The target was the bacterial plasmid pRiA4b ORF-3-like protein.

Target sequence: MKLKDESGVVMLKVALDGQRGIWRRIAVKRDQTLDDLARAINRAFDRNNDHLYAFYVGQKTGKPTRSQVVSASRRYPHPEATDPFLEREGIERNAANATLASLRLADNQVFYYLFDFGDEWWHIITVEQTKAEGEPEQQYPAVIARRGESPEQYPEYEEE

Starting minibinder sequence: SDEEEERFLRELRRYVERLVYILIEFMYRSGISRRERRRFRRAMRYISRYIRGLIRENRRRNRR

Structure prediction before any mutation:
């Protein structure tokens, strides 16, 4: 099988949903997986990779809301959250088996990343370029630009 | 043993995380009200933080 469009990098703007002024621009190789991207997002926001996550990748056009994307999208959970039955039914796919190229993303497409199902760190991801030239010596995924301080993952509370 | 308790709590955390994931999907697909969604989210956050607290408590005891 020939894998079209596996070369190059995808340029993504990843912002905190609800605090869009806090964002990271991430370049990821087209042959890297959503699990690679999840780890990169967590590093870019100064988090431990200590919770399960899911991506929600839906319609290629328009500006869908989080609720629309989550309710209508194929989901790509963390390997430990993937249900083999739902994977066989095509409802979800293990994030470690889904390359960026396989998603067939479109420029300006919006999708979502949820980290930590309990605390619900939602991220809105905008595809800025579906295919760009990579740098031969660069390790990917790479943070190309950033704005805003990362929120503390586990703020200490001083309540009784 | 302390190692067995730690392993148990980590496994419990994972089971709870998987459950919360399923319930999030249900919440969005069921069309529950915004009010019910807020209440649901508060409950899930509480459970997740409670389990995190149990793990932290266990680690403090075992380091002494």
């Amino acid at each position: 099988m020939k894998l079209k469009d596996e070369s190059g990098v995808v340029m993504l703007k990843v912002a905190l949903d609800g605090q869009r002024g806090i964002w990271r621009r991430i370049a990821v190789k087209r042959d890297q997986t959503l699990d690679d991207l999840a780890r990169a997002i967590n590093r870019a926001f100064d988090r431990n990779n200590d919770h399960l996550y899911a991506f929600y990748v839906g319609q290629k056009t328009g500006k869908p809301t989080r609720s629309q994307v989550v309710s209508a999208s194929r989901r790509y959970p963390h390997p430990e959250a993937t249900d083999p039955f739902l994977e066989r039914e095509g409802i979800e796919r293990n994030a470690a088996n889904a390359t960026l190229a396989s998603l067939r993303l479109a420029d300006n497409q919006v999708f979502y990343y949820l980290f930590d199902f309990g605390d619900e760190w939602w991220h809105i991801i905008t595809v800025e370029q579906t295919k760009a030239e990579g740098e031969p010596e660069q390790q990917y995924p790479a943070v190309i630009a950033r704005r805003g301080e990362s929120p503390e993952q586990y703020p200490e509370y001083e309540e009784e | 043993s302390d190692e067995e308790e730690e392993r148990f709590l980590r496994e419990l955390r994972r089971y709870v995380e998987r459950l919360v994931y399923i319930l999030i999907e249900f919440m969005y697909r069921s069309g529950i009200s915004r009010r019910e969604r807020r209440r649901f989210r508060r409950a899930m956050r509480y459970i997740s933080r409670y389990i995190r607290g149990l793990i932290r408590e266990n680690r403090r005891r075992n380091r002494r």

All structures and outcomes described here are a model's predictions, and none has been verified by experiment.

The first variant combined Glu17→Lys, Tyr21→Phe, Glu25→Arg and Arg52→Tyr, and ranked far worse than the starting binder, its parent sequence. On the binder's first helix, Glu17 had hydrogen-bonded to target His51, Tyr21 had hydrogen-bonded to target Arg75 and Glu92, and Glu25 had formed a salt bridge with that same arginine. Arg52, on the second helix, had rested against target Tyr154. The variant could not be placed reliably, perhaps because two charge reversals and a missing hydroxyl removed too many polar contacts.

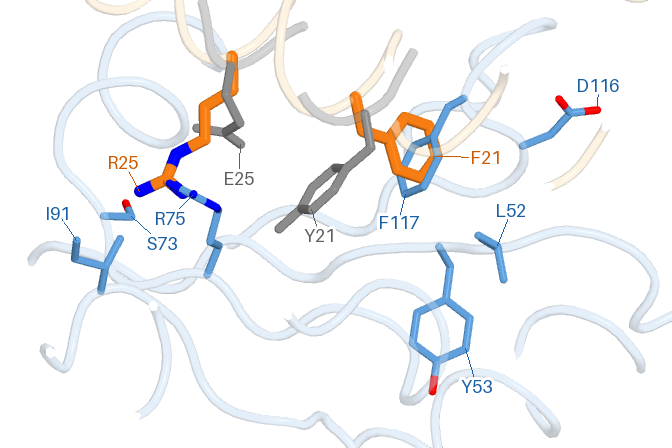
Tyr21→Phe and Glu25→Arg, overlaid on the parent's pose near target Arg75 and Phe117, with old side chains in gray, new ones in orange and target residues in blue. These views use one predicted model apiece and draw its polar contacts as dashes; some don't hold up in repeat predictions, and the text doesn't count them.

Arg13→Leu, Tyr21→Met, Glu25→Arg and Tyr28→Phe were together predicted to be strongly deleterious. No dependable binding mode emerged. Binder Arg13 had bonded to target Asp50 and His51, and binder Tyr28 had lain against target Ser67 and Val70. Plausible liabilities were the loss of the ring at position 21, which had nestled among target Ala54, Pro77, Ala81 and Phe117, and a new positive charge facing target Arg75.

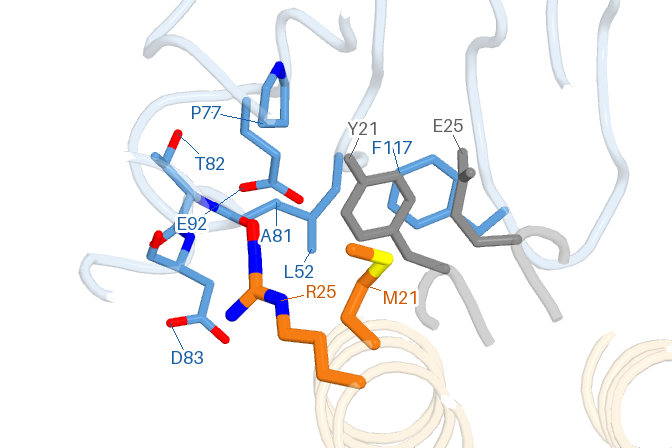
Tyr21→Met and Glu25→Arg, with target Pro77, Ala81, Glu92 and Phe117.

With only Glu17→Lys and Tyr21→Phe, the binder ranked far below the parent sequence. Its position on the target was again uncertain, so this pair did serious harm without the first variant's other replacements. Lysine cannot accept hydrogen bonds as glutamate does, and phenylalanine lacks tyrosine's hydroxyl, but the two effects were not separated.

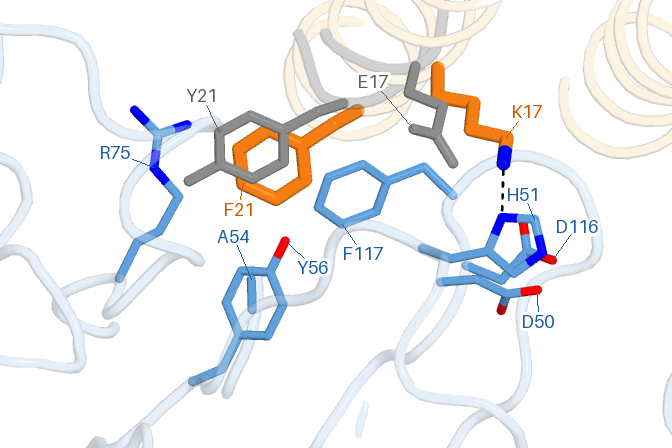
Tyr21→Phe and Glu17→Lys, with target His51, Arg75, Asp116 and Phe117.

The pair Arg13→Met and Glu25→Asn was predicted to stabilize the complex, and this variant became the parent sequence. Binder Met13 only grazed target His51, giving up arginine's bonds to it and to target Asp50. Binder Asn25 stayed against target Arg75, trading the salt bridge for a hydrogen bond to target Tyr56. Binder Glu17 also gained a hydrogen bond to the backbone of target Leu52. Exposed salt bridges often contribute little because water competes for the charges, which may explain why both could be spared.

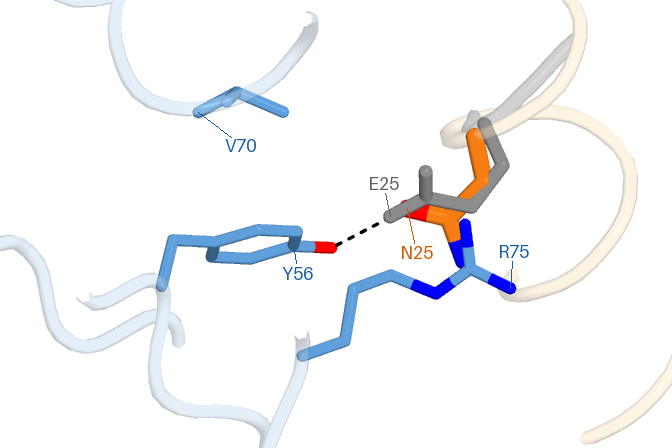
Glu25→Asn, with target Tyr56, Val70 and Arg75.

Next came Arg14→Gln with Tyr21→Lys, which ranked worse. Binder Gln14 remained on target Leu52, with a hydrogen bond to target Glu80 in place of a salt bridge. Binder Lys21 paired with target Glu92 and still reached target Pro77 and Phe117, but no longer packed against target Ala54 or Ala81. The bond from binder Asn25 to target Tyr56 also disappeared. A thin, flexible chain probably filled this site less well than an aromatic ring.

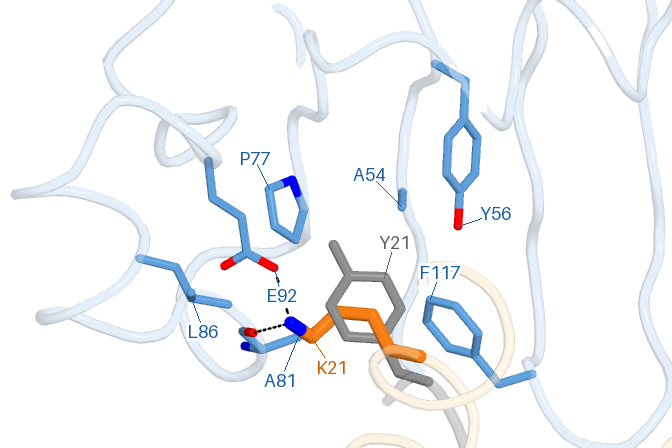
Tyr21→Lys, with target Ala54, Pro77, Ala81, Glu92 and Phe117.

A variant carrying Glu17→Asn, Asn25→Glu and Tyr28→Val was predicted to destabilize the complex greatly. It had no well-defined placement. In the parent sequence, Tyr28 had hydrogen-bonded to target Arg66 and covered target Ser67, Val70, Ser71 and Trp122, a surface that valine is probably too small to span. The shorter Asn17 may likewise have fallen short of target His51 and Leu52. Glu25 simply restored the starting residue.

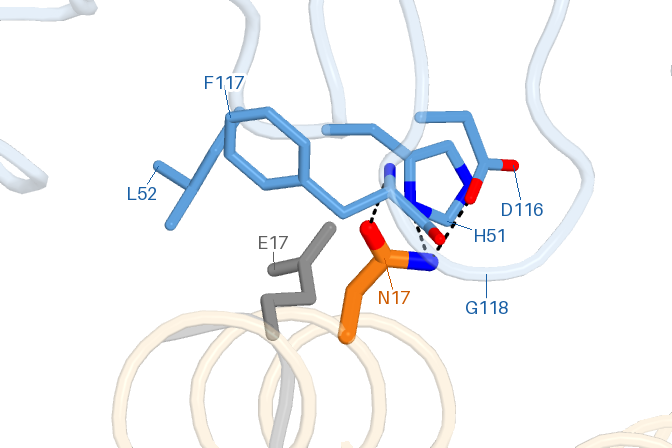
Glu17→Asn, with target His51, Leu52, Asp116 and Phe117.

The replacements Ile24→Asn, Met44→Tyr, Arg45→Asn and Arg52→Ser ranked far worse as a group. At position 24, the polar asparagine lost isoleucine's hydrophobic contact with target Phe117. On the binder's second helix, Asn45 lost a hydrogen bond to the backbone of target Asp119, while Ser52 kept neither arginine's salt bridges to target Asp116 and Asp119 nor its contact with target Tyr154. Binder Tyr44 made fuller contact with target Gly118, apparently too little to compensate.

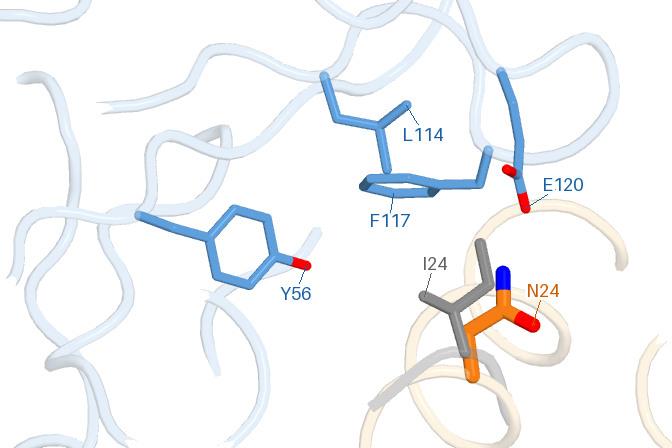
Ile24→Asn, with target Leu114, Phe117 and Glu120.

For Glu17→Pro, Tyr21→Asp, Ile24→Lys and Arg45→His, the predicted effect was severely deleterious. The model found no trustworthy arrangement of the two proteins. Proline tends to disrupt a helix, and the charges at positions 21 and 24 replaced side chains that had covered the nonpolar ring of target Phe117. Either change could have contributed.

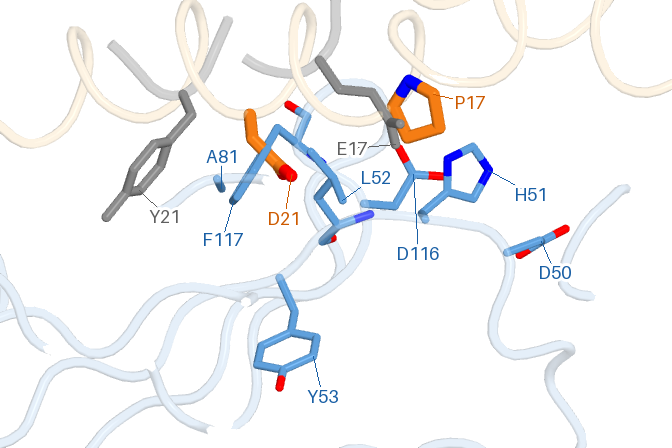
Tyr21→Asp and Glu17→Pro, overlaid on the parent's pose near target His51, Leu52 and Phe117.

Combining Arg14→Ile with Arg18→His gave a variant that ranked worse. Binder Ile14 only brushed target Leu52 and Glu80, where arginine had supplied packing and a salt bridge. Binder His18 hydrogen-bonded to the target backbone at Ala81 instead of Glu80. The short, branched isoleucine may have lacked the reach needed at position 14.

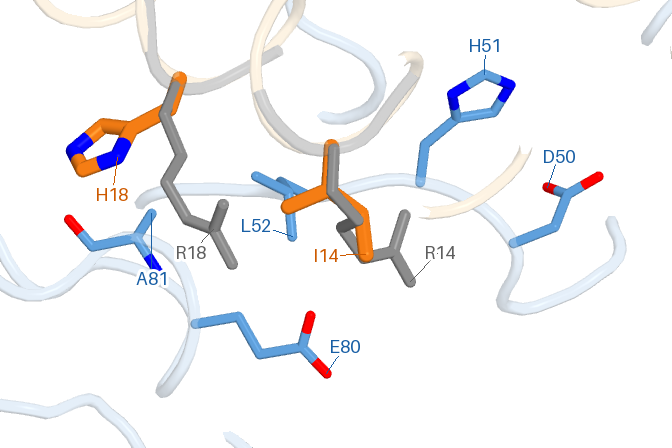
Arg18→His and Arg14→Ile, with target Leu52, Glu80 and Ala81.

Arg14→Tyr, Arg18→Gln, Arg45→Asp and Ser48→Lys were predicted to destabilize the complex substantially. The new contacts could not be assigned with confidence. Binder Arg14 and Arg18 had both engaged target Glu80, while binder Arg45 and Ser48 had faced target Gly118. That glycine lies in an acidic loop with Asp116, Asp119 and Glu120, which might have repelled an aspartate at binder position 45.

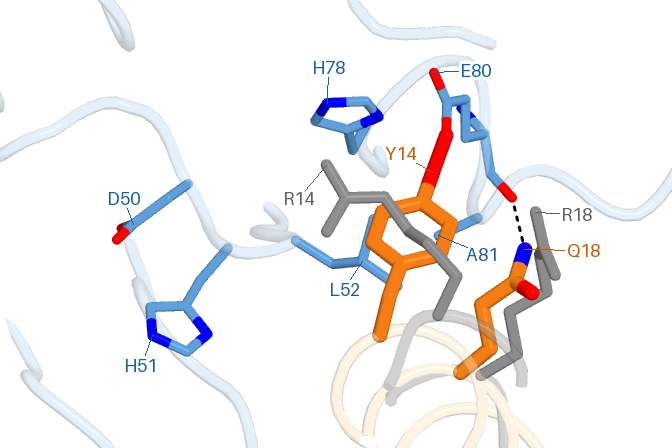
Arg14→Tyr and Arg18→Gln, with target Leu52, Glu80 and Ala81.

The variant with Glu17→Ala, Arg18→Glu, Arg45→Phe and Arg49→Ala ranked much worse than the parent sequence. It too lacked a reliable binding mode. Alanine could reproduce neither the side-chain hydrogen bonds of binder Glu17 nor the salt bridge from binder Arg49 to target Asp119, and Glu18 would presumably have brought a like charge near target Glu80.

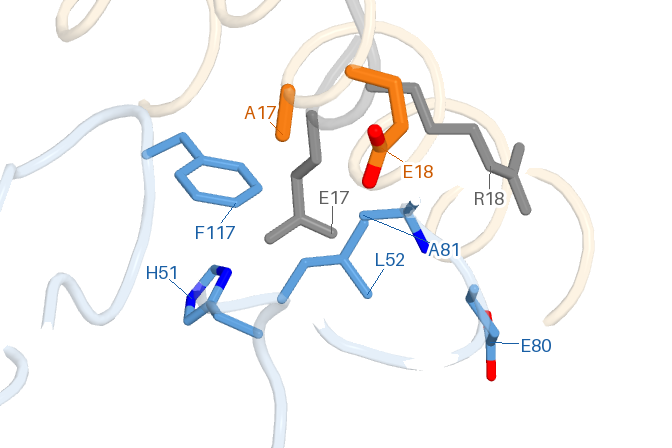
Glu17→Ala and Arg18→Glu, overlaid on the parent's pose near target His51, Leu52 and Glu80.

Together, Arg14→Gln, Val20→Phe and Arg52→Gln were predicted to be beneficial, and all three were carried forward. Binder Phe20 extended over target Phe117 and Gly118, whereas valine had reached only Phe117. Binder Gln14 lay against target Leu52 and Glu80, and binder Gln52 stayed on target Tyr154 without arginine's salt bridges. Elsewhere, binder Glu17 gained a hydrogen bond to the backbone of target Phe117, and binder Ile24 reached target Leu114. Glycine leaves backbone exposed for a flat ring to cover, so Phe20 may have improved the fit, although it was never tested alone.

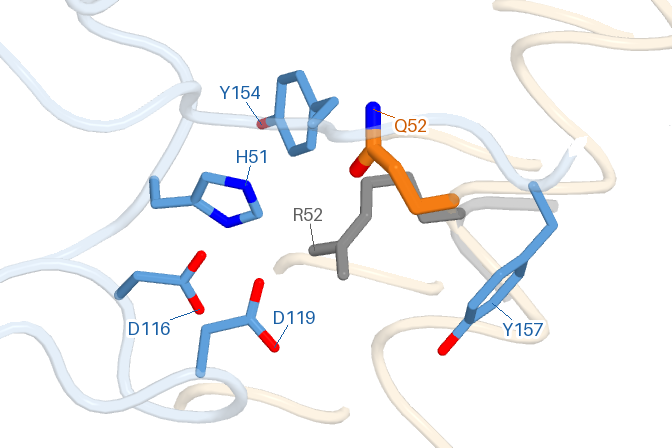
Arg52→Gln, with target Asp116, Asp119 and Tyr154.

The set Asp2→Pro, Met13→Gln, Ile32→Val and Arg41→His ranked better and became the new parent sequence. Binder Arg41 had formed a salt bridge with target Glu120 but had also sat near the positive target Arg66. His41 held the same glutamate through a hydrogen bond and packing, possibly with less repulsion. Binder Gln13 rested on target His51 as methionine had. Positions 2 and 32 made no lasting target contact before or after, so contacts cannot explain any part they played.

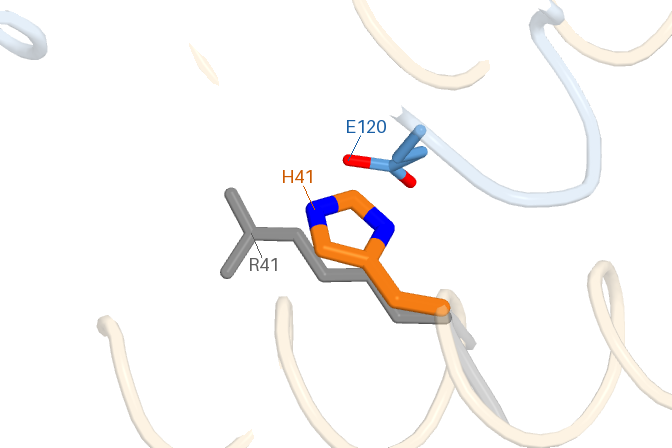
Arg41→His, with target Glu120.

Introducing Glu17→Lys, Tyr21→Phe, Ile24→Ser and Ser48→Lys was predicted to be deleterious. The binder settled in a different pose. Its Lys17 had no consistent partner, and Phe21 left the tyrosine's site for target Asp50, His51, Leu52, His78 and Glu80. Binder Ser24 and Lys48 made only glancing contacts in place of the earlier packing. Lysine at position 17 might have looked attractive beside target Asp116, but glutamate's hydrogen bonds probably mattered more than the nearby like charge.

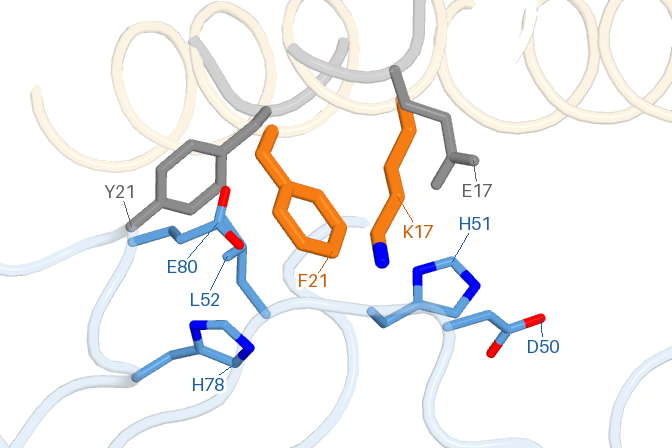
Tyr21→Phe and Glu17→Lys, with the parent overlaid on the variant's pose near target His51, Leu52, His78 and Glu80.

Gln13→Phe and Ser48→Gly produced a variant that ranked worse. Binder Phe13 still lay on target His51, but Gly48 lost serine's contact with target Gly118. Binder Glu17 also let go of target Phe117, and binder Gln14 of target Leu52. New bonds from binder Arg18 to target Glu80 and from binder Gln52 to target His51 evidently did not make up for this. Glycine may also have loosened the second helix.

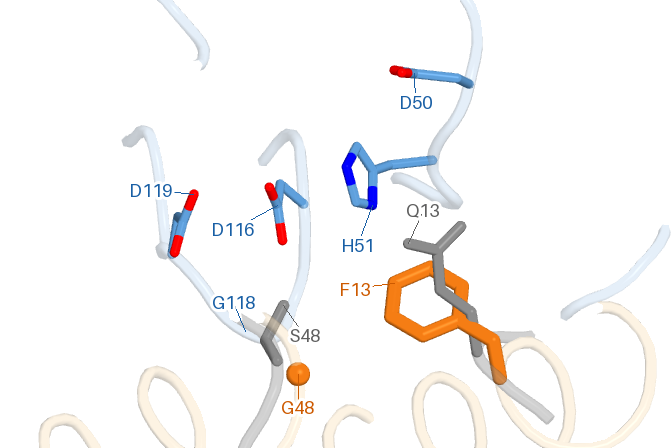
Gln13→Phe and Ser48→Gly, with target His51, Gly118 and Asp119.

Asn25→Ser with Arg45→His was predicted to destabilize the complex markedly. Binder Ser25 hydrogen-bonded to target Arg75 rather than Tyr56. Binder His45 preserved the contacts with target Gly118 and Asp119 and added a hydrogen bond to target Glu120. Along the first helix, however, binder Gln14, Arg18 and Tyr21 lost packing against target Glu80, Ala81 and Glu92, respectively. This suggests a poorer seating of the helix, though the contacts do not fully explain so large a drop.

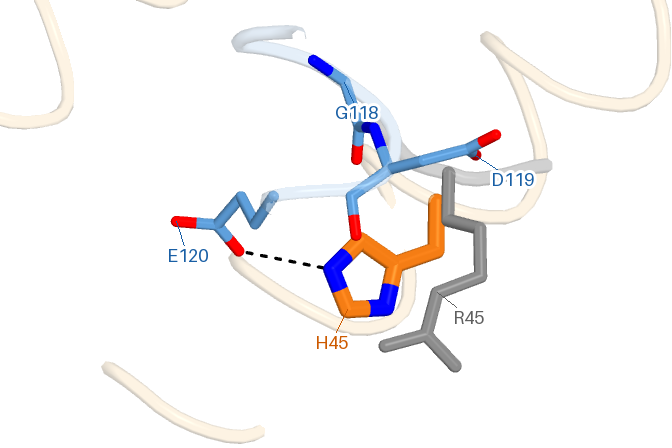
Arg45→His, with target Gly118, Asp119 and Glu120.

The best design overall carried Asp2→Pro, Arg13→Gln, Arg14→Gln, Val20→Phe, Glu25→Asn, Ile32→Val, Arg41→His and Arg52→Gln. It ranked far better than the starting binder, and its interface was predicted with confidence.

Final sequence: SPEEEERFLRELQQYVERLFYILINFMYRSGVSRRERRRFHRAMRYISRYIQGLIRENRRRNRR

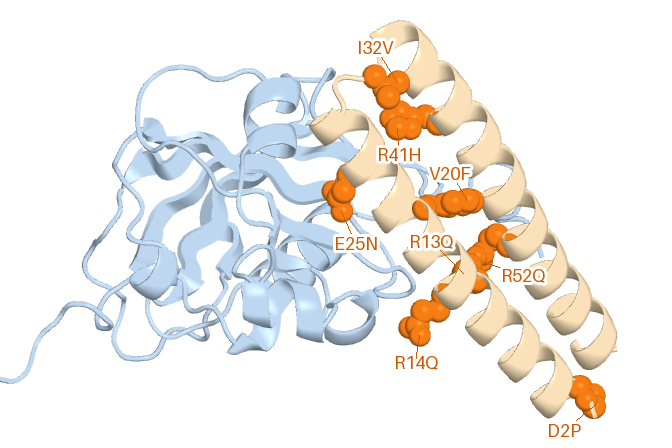
The final complex, with the target in pale blue, the binder in pale orange and side chains that differ from the start as orange spheres.

The predictions favored a binder whose first helix carried most of the interface. At its center were Glu17, hydrogen-bonding to target His51 and nearby backbone, and Tyr21, offering a ring to target Pro77 and Phe117 and a hydroxyl to target Arg75 and Glu92. Around them, the preferred side chains were hydrophobic at 20 and 24, over target Phe117, a short amide at 25, beside target Tyr56, and tyrosine at 28, against target Val70 and Trp122. On the second helix, His41, Arg45, Ser48 and Arg49 suited the target's acidic loop, while neutral glutamine sufficed at binder positions 13, 14 and 52.

Because replacements always came in groups, these preferences remain inferences. The predictions disfavored every variant that replaced binder Glu17, Tyr21 or Arg45, made position 24 polar, or put lysine or glycine at 48. On the whole, they rewarded close packing and well-placed hydrogen bonds more than additional salt bridges.